# Designing a nanobody against an ATP synthase delta/epsilon domain protein

The target is the ATP synthase F1 complex delta/epsilon subunit N-terminal domain-containing protein from Eubacteriales.

Target sequence: MNRFTLSVLAANHPLYVGECLSLVVPTPQGRYGILAHHSNMLAAVVPGRLEFTLPDGSKRTAVVSKGIIKIESNEVLLLVDAVEASETQETLQ

Starting nanobody, numbered sequentially along its chain: QVQLVESGGGLVQAEGSLRLSCLVSGDTSSLGVLGWYRQAPGKQREFVARIVGSDITDYADSVRGRFTISKDNSKKTLYLQMGSLQPEDTAVYYCRLFTLDTYWGQGTQVTVSS

Co-folded model of the target and the binder:
Amino acid sequence: MNRFTLSVLAANHPLYVGECLSLVVPTPQGRYGILAHHSNMLAAVVPGRLEFTLPDGSKRTAVVSKGIIKIESNEVLLLVDAVEASETQETLQ
Amino acid sequence: QVQLVESGGGLVQAEGSLRLSCLVSGDTSSLGVLGWYRQAPGKQREFVARIVGSDITDYADSVRGRFTISKDNSKKTLYLQMGSLQPEDTAVYYCRLFTLDTYWGQGTQVTVSS
Repeated sequence: MNRFTLSVLAANHPLYVGECLSLVVPTPQGRYGILAHHSNMLAAVVPGRLEFTLPDGSKRTAVVSKGIIKIESNEVLLLVDAVEASETQETLQ
Repeated sequence: QVQLVESGGGLVQAEGSLRLSCLVSGDTSSLGVLGWYRQAPGKQREFVARIVGSDITDYADSVRGRFTISKDNSKKTLYLQMGSLQPEDTAVYYCRLFTLDTYWGQGTQVTVSS
């Protein structure tokens, strides 16, 4: 199954580092989906719901503030100012 | 600008140990993912280990249980403790900082003899 590395970092705290099957992020142009082997990209993230699917098929969600997403060489870095409390925050380590 | 300088490479016998260091200088207040990669002759550069924060780590399967990544924020230094070394671990090892700008060190050679 195709996978990519996802790192989700809020200011002063990493929230997730690990393998990922898919990621949906809120962008100025709408919800944007990311799968493995995506081309290089640097784009804005707007406040909204973030969703990603773990290798075991489970889904995680979080509400994030504005930030930036960077994709390079099958690695995805999501830098946001904050993550609001959500059902997925406690377990994202 | 950020600079990464690796050190600690060398020649070591199989089953031996070695610790690599990567000094991170410049503006390092940015959030990012520090890691180690390696490149053996004639092969593509491959992931070895990465760390975010003080203790969230991820390892390639080939090194899990043998290598340990860590960092000392006061010394701005990333470490890779390599144990149970085998000839197939022979490579140039690179430090990387993955942030908005990706930074690489120049590498340090590790050679494991039988």

All structures and binding outcomes here are computational predictions, and none has been measured.

## Round 1: R50Y, R96H, D101E

What happens when the nanobody takes R50Y in CDR2, with R96H and D101E in CDR3?

Predicted binding is weaker, so the starting design remains the template, the best design so far. Both arginines form salt bridges with target Glu75, and Arg50 also contacts target Thr5 and Val17. The variant cannot be placed reliably, but losing two positive charges beside a glutamate is a plausible cost.

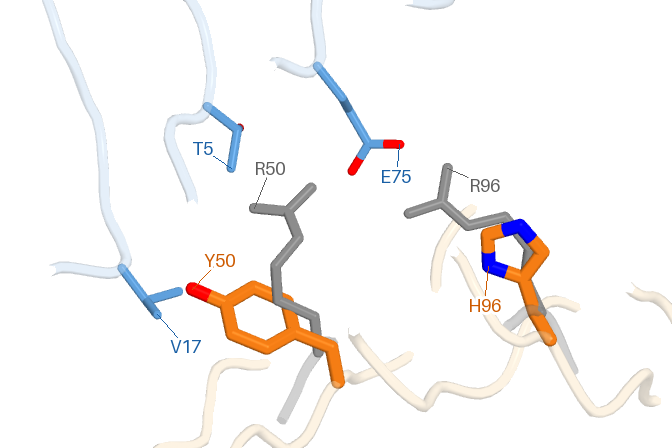
R50Y and R96H near target Thr5, Val17 and Glu75, with old side chains gray, new ones orange and target residues blue. These views use one predicted model apiece and draw its polar contacts as dashes; only those that persist from model to model count as bonds in the text.

## Round 2: T28V, V52T, F98W

How do T28V in CDR1, V52T in CDR2 and F98W in CDR3 fare together?

They are expected to reduce affinity. In the template, Thr28 has no steady contact, Val52 rests on target Leu9, Pro14 and Val17, and Phe98 lies against target Lys70, Glu72, Glu75 and Leu77. Tryptophan may fit that site poorly, though the variant's placement is uncertain and no mutation is isolated.

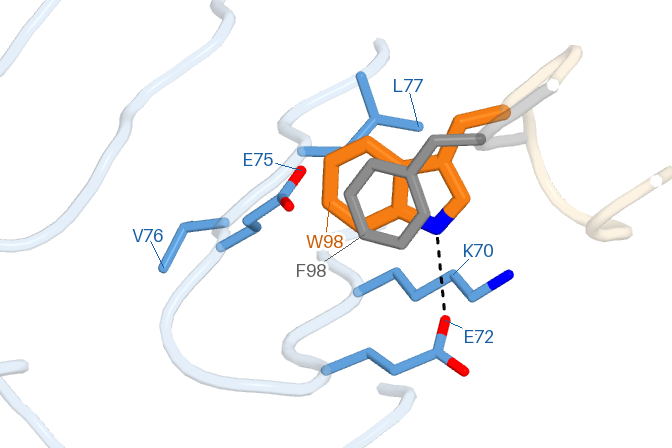
F98W beside target Lys70, Glu72, Glu75 and Leu77.

## Round 3: F98Y

What does F98Y do alone?

It is predicted to be deleterious. Tyrosine adds only a hydroxyl to the ring that packs against target Leu77 and its charged neighbors, yet no convincing binding mode remains. The site may lack room or a suitable partner for that group.

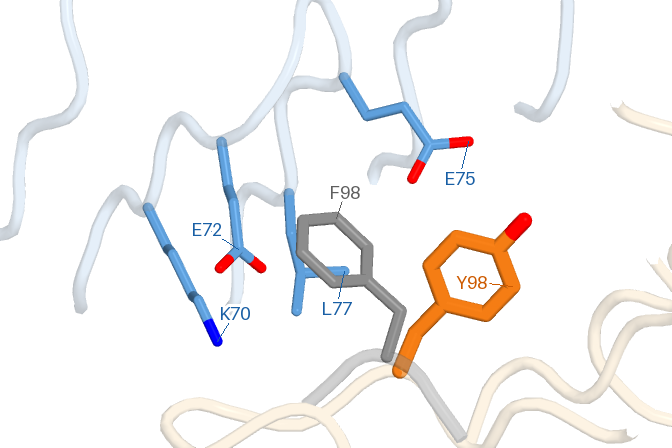
F98Y laid onto the template's pose, near target Lys70, Glu72, Glu75 and Leu77.

## Round 4: V33I, F98Y, D101N

Does the picture change when V33I in CDR1 and D101N join F98Y?

This variant also scores below the template. Val33 only grazes target Ser7 and Leu77, and Asp101 grazes target Lys70. The new contacts are uncertain, and F98Y could account for the decline by itself.

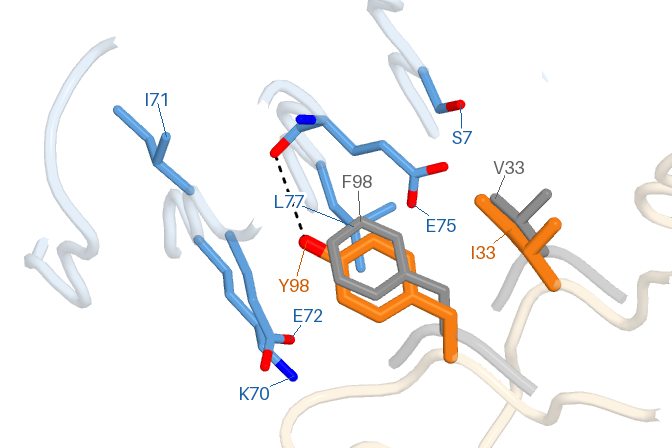
F98Y and V33I near target Ser7, Lys70, Glu72, Glu75 and Leu77.

## Round 5: R50N, R96H, F98Y

How does the combination of R50N, R96H and F98Y compare?

It is predicted to diminish binding, and the template stays. Both arginines that pair with target Glu75 are gone, and the unfavorable tyrosine is present. Without a dependable model of the complex, their effects cannot be separated.

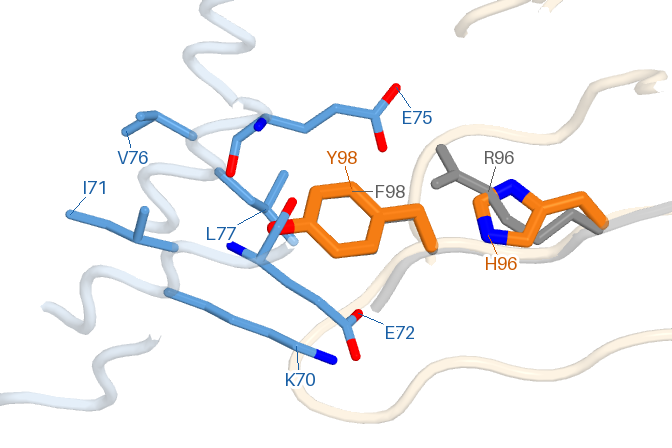
F98Y and R96H laid onto the template's pose, near target Lys70, Glu72, Glu75 and Leu77.

## Round 6: T99S

What follows from T99S in CDR3?

The mutation is expected to enhance affinity, and this variant becomes the template. Threonine and serine both make a backbone hydrogen bond to target Lys70, so the contacts do not explain the gain. Dropping a methyl group may let the loop settle more easily.

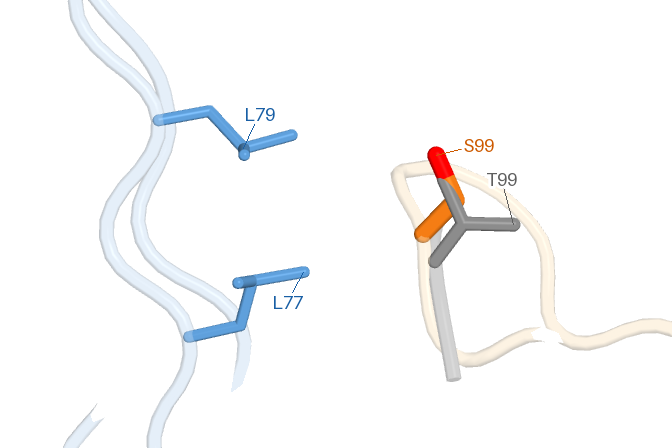
T99S near target Leu77 and Leu79.

## Round 7: V52T, S54G, I56L

How does the new template respond to V52T, S54G and I56L, all in CDR2?

The set is predicted to be neutral and is not kept. Thr52 retains target Val17 but trades Pro14 for Leu9, while Leu56 adds target Tyr16 to the Pro14 and Val17 contacts of isoleucine. Nanobody Arg50 also picks up Val17, and position 54 stays clear. The packing shifts without an evident net benefit.

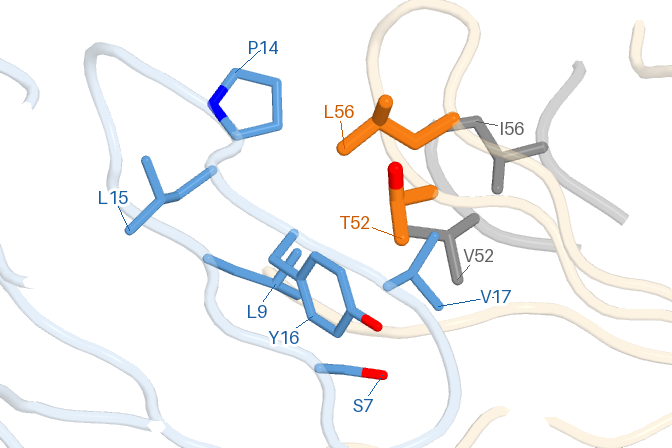
V52T and I56L near target Leu9, Pro14, Tyr16 and Val17.

## Round 8: S54G

What is the effect of S54G by itself?

Predicted binding is essentially unchanged, so the template stands. Neither serine nor glycine makes a steady contact with the target, which fits the lack of effect.

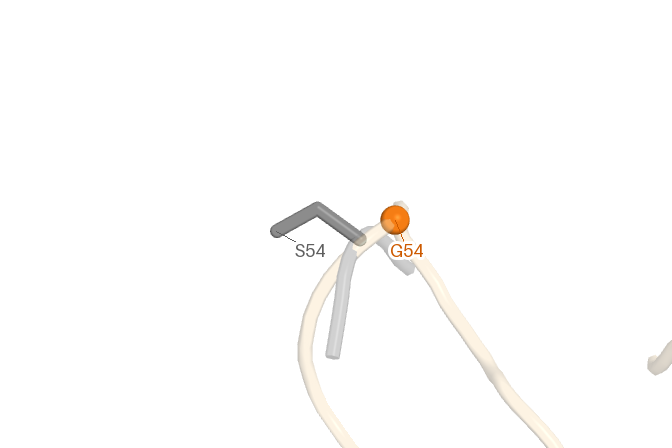
S54G, with no target residue close enough to be drawn.

## Round 9: L31Y, G32Y, F98W

What comes of pairing L31Y and G32Y in CDR1 with F98W?

Predicted binding is much weaker. In this template, Leu31 packs against target Asn12 and Gly32 brushes target Leu9. No trustworthy arrangement emerges for the three larger residues. Replacing the well-packed Phe98 is a suspect, as in round 2, but the CDR1 mutations may contribute.

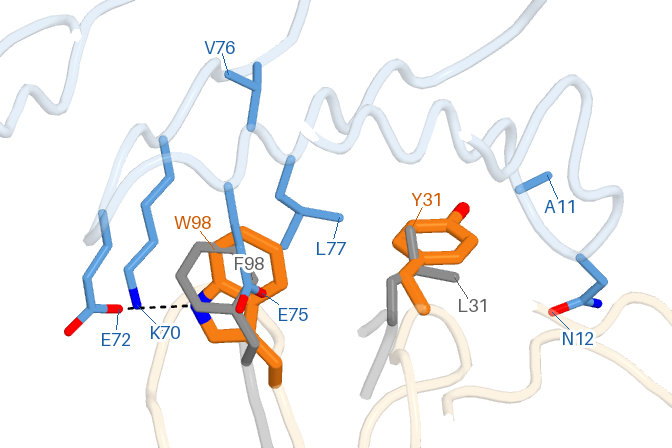
F98W and L31Y near target Asn12, Lys70, Glu72, Glu75 and Leu77.

## Round 10: S99G

How does S99G compare with keeping serine?

It scores about level with the template, which keeps Ser99. Glycine preserves the hydrogen bond to target Lys70, as expected for a bond made by the backbone. The serine hydroxyl appears dispensable.

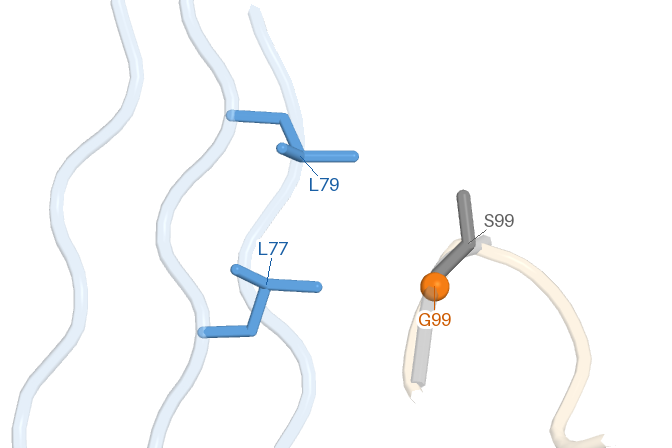
S99G near target Leu77 and Leu79.

## Round 11: V33Y

What does V33Y do in CDR1?

It is expected to reduce affinity sharply. Valine sits just within reach of target Ser7 and Leu77, whereas the tyrosine variant has no well-defined position on the target. A large ring may crowd the interface or disturb the nanobody's own packing.

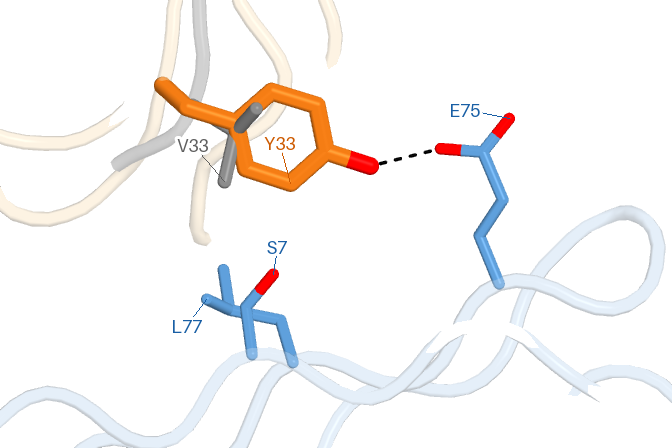
V33Y near target Ser7, Glu75 and Leu77.

## Round 12: S30A, R50Q, F98K

Where do S30A in CDR1, R50Q and F98K leave the design?

It scores far below the template. Ser30 has no steady contact to lose, but glutamine cannot keep Arg50's salt bridge to target Glu75, and Lys98 puts a flexible, charged chain in place of a ring. The complex is too uncertain to interpret, though nearby target glutamates evidently do not guarantee a benefit from lysine.

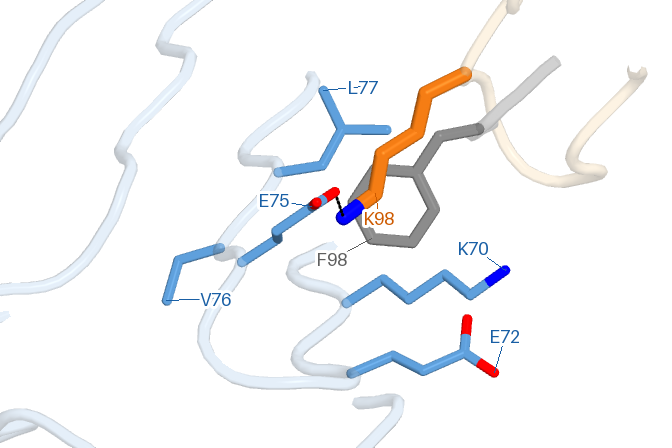
F98K beside target Lys70, Glu72, Glu75 and Leu77.

## Round 13: T102S

What is the result of T102S in CDR3?

The mutation is predicted to diminish binding. Thr102 hydrogen-bonds to target Lys70 and Glu72, and although serine keeps a hydroxyl, its contacts cannot be established. Threonine's methyl group may help hold the bonding geometry, so the same swap can have opposite effects three residues apart.

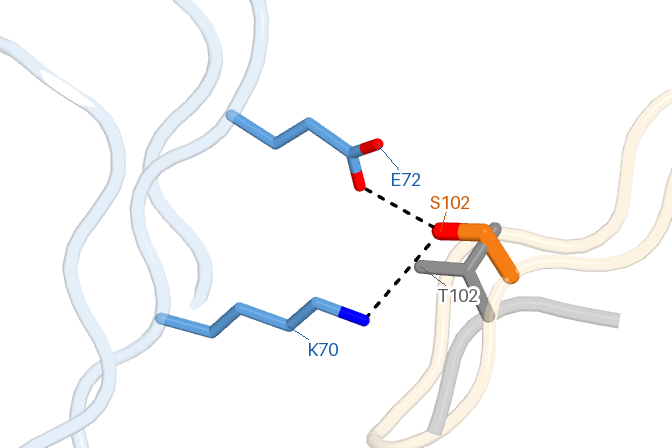
T102S beside target Lys70 and Glu72.

## Round 14: S29T, R96P, L100V

How does S29T in CDR1 combine with R96P and L100V in CDR3?

The trio is predicted to be strongly deleterious. Ser29 merely skims target Asn12, but Arg96 pairs with target Glu75, and Leu100 packs on target Ile68 and Leu79 while its backbone bonds to Lys70. Proline removes a charge and restricts the backbone, and valine has less reach. Either could matter, and no reliable model tells them apart.

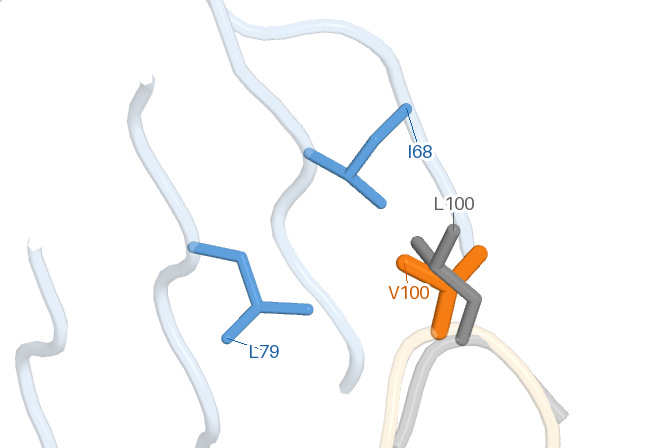
L100V laid onto the template's pose, near target Ile68 and Leu79.

## Round 15: R50S

What happens with R50S alone?

It is predicted to be neutral, and the template retains arginine. Serine gives up both the packing on target Thr5 and the salt bridge to Glu75, while nanobody Leu31 gains contact with target Leu9. This salt bridge therefore seems expendable, perhaps because Arg96 remains available to Glu75.

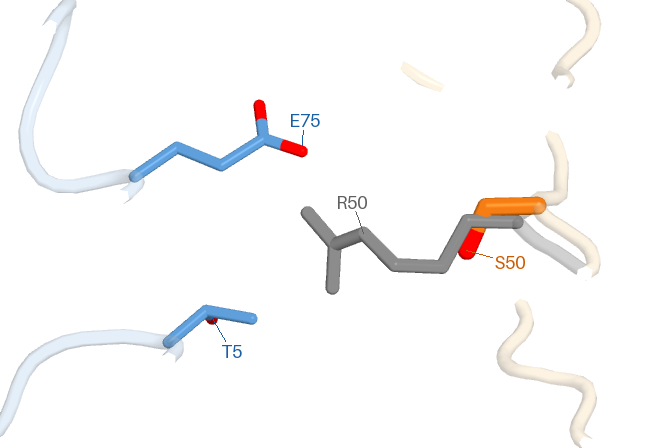
R50S near target Thr5 and Glu75.

## Round 16: G32R, R50M, R96N

What do G32R, R50M and R96N do together?

Predicted binding drops steeply, with no credible docking arrangement. Both salt bridges to target Glu75 are removed, and a charge replaces the glycine near hydrophobic target Leu9. Given round 15, losing Arg96 or both arginines is a likelier cause than losing Arg50 alone, though G32R may contribute.

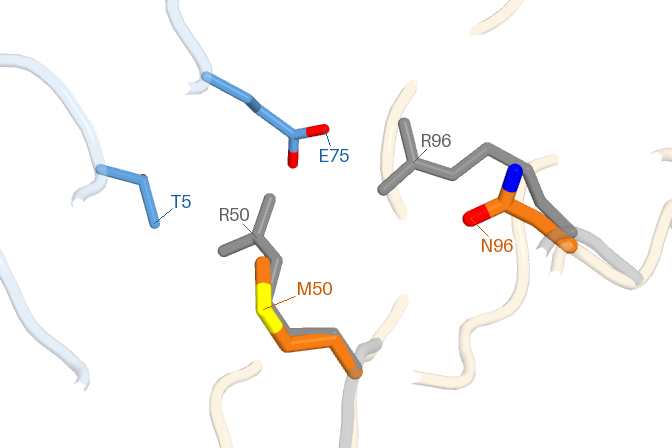
R50M and R96N laid onto the template's pose, near target Thr5 and Glu75.

## Round 17: S30V, G32V, R50S

How does R50S fare alongside S30V and G32V?

The variant is expected to reduce affinity greatly. Ser30 and Gly32 have little contact with the target, and the variant's placement is unresolved, so contacts offer no explanation. Since R50S alone is tolerated, the valines are implicated, possibly by reshaping CDR1 or by acting together with the loss of arginine.

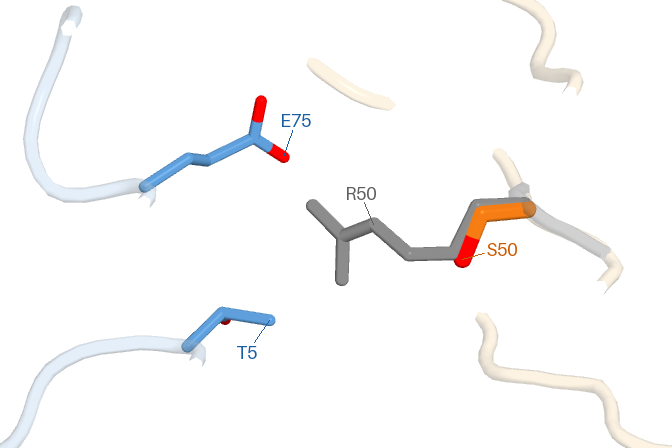
R50S laid onto the template's pose, near target Thr5 and Glu75.

## Round 18: S54G, I56L, D101E

What is the outcome of S54G and I56L with D101E?

They are predicted to boost binding, and all three enter the template. Leu56 keeps target Pro14 and exchanges Val17 for Leu15 and Tyr16, while nanobody Arg50 gains Val17. Gly54 stays clear, and Glu101, like aspartate, only brushes target Lys70. Broader hydrophobic packing may help, but round 7 also includes S54G and I56L without a gain, so no single mutation earns the credit.

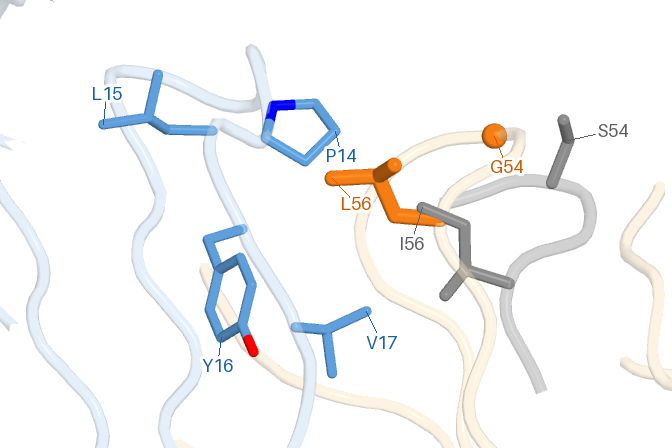
I56L and S54G, shown with target Pro14, Leu15, Tyr16 and Val17.

## Round 19: G32Y, V52T, G53S

How does this template respond to G32Y in CDR1, with V52T and G53S in CDR2?

Predicted binding is much stronger, and all three are kept. Tyr32, like glycine, only grazes target Leu9, and Ser53 grazes Leu9 where glycine brushed Pro14. Thr52 keeps target Leu9 and Val17 but loses Pro14. The gains lie elsewhere: nanobody Leu31 reaches target Ala10, and Leu56 and Asp58 reach Val17. The mutations may jointly reseat the loops. G32Y and V52T also occur in lower-scoring variants, so their context appears to matter.

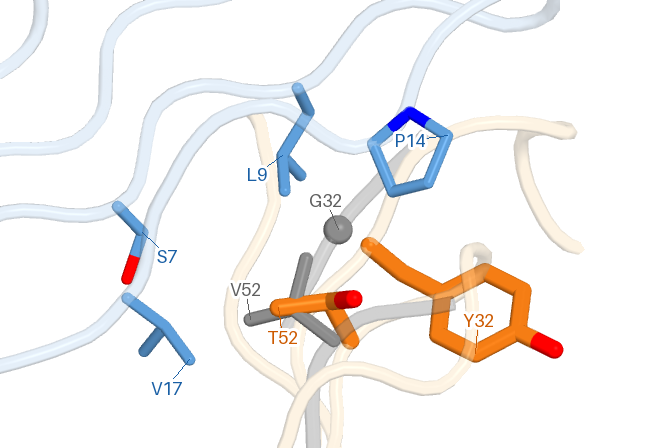
V52T and G32Y near target Ser7, Leu9, Pro14 and Val17.

## The final design

The best design overall comes from round 19 and carries G32Y, V52T, G53S, S54G, I56L, T99S and D101E. Its interface is modelled with confidence, and its predicted binding is far stronger than that of the starting nanobody.

Final sequence: QVQLVESGGGLVQAEGSLRLSCLVSGDTSSLYVLGWYRQAPGKQREFVARITSGDLTDYADSVRGRFTISKDNSKKTLYLQMGSLQPEDTAVYYCRLFSLETYWGQGTQVTVSS

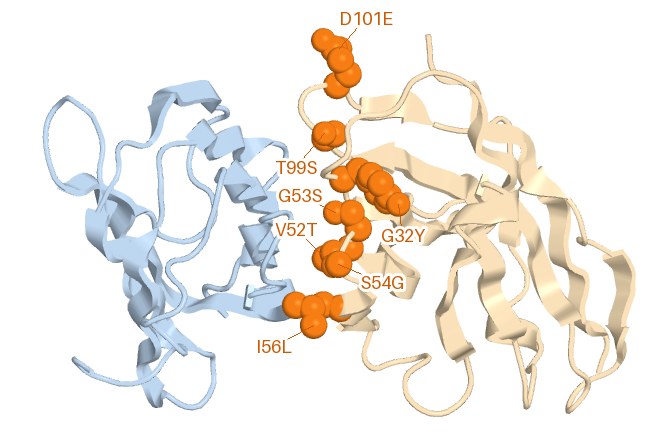
The final complex, with the target pale blue, the nanobody pale orange and side chains that differ from the start as orange spheres.

## What this target wants from a binder

The predictions favor a CDR3 that fits closely against the target's strands. Phenylalanine at nanobody position 98 packs on target Lys70, Glu72, Glu75 and Leu77, and every variant replacing it scores lower. Leu100 supplies hydrophobic contact with target Ile68 and Leu79. Target Lys70 bonds to the backbone at positions 99 and 100, with a small serine or glycine suiting 99. Threonine is preferred over serine at 102, where it bonds to target Lys70 and Glu72.

Target Glu75 is met by nanobody Arg96, Arg50 and framework Tyr37. The predictions support keeping the positive charge at 96, although it is never changed alone, whereas position 50 tolerates serine.

The other loops are favored when they cover the target's hydrophobic surface. Nanobody Leu31 packs on target Leu9, Ala10 and Leu79, while Thr52, Leu56 and Asp58 gather around Val17, with Leu56 extending to Pro14 and Tyr16.

The clearest changes to avoid, each predicted to be deleterious alone, are tyrosine at 33 or 98 and serine at 102. Replacing both arginines also looks risky. The favored CDR1 and CDR2 mutations are best carried in their sets, since their predicted benefit appears only in combination.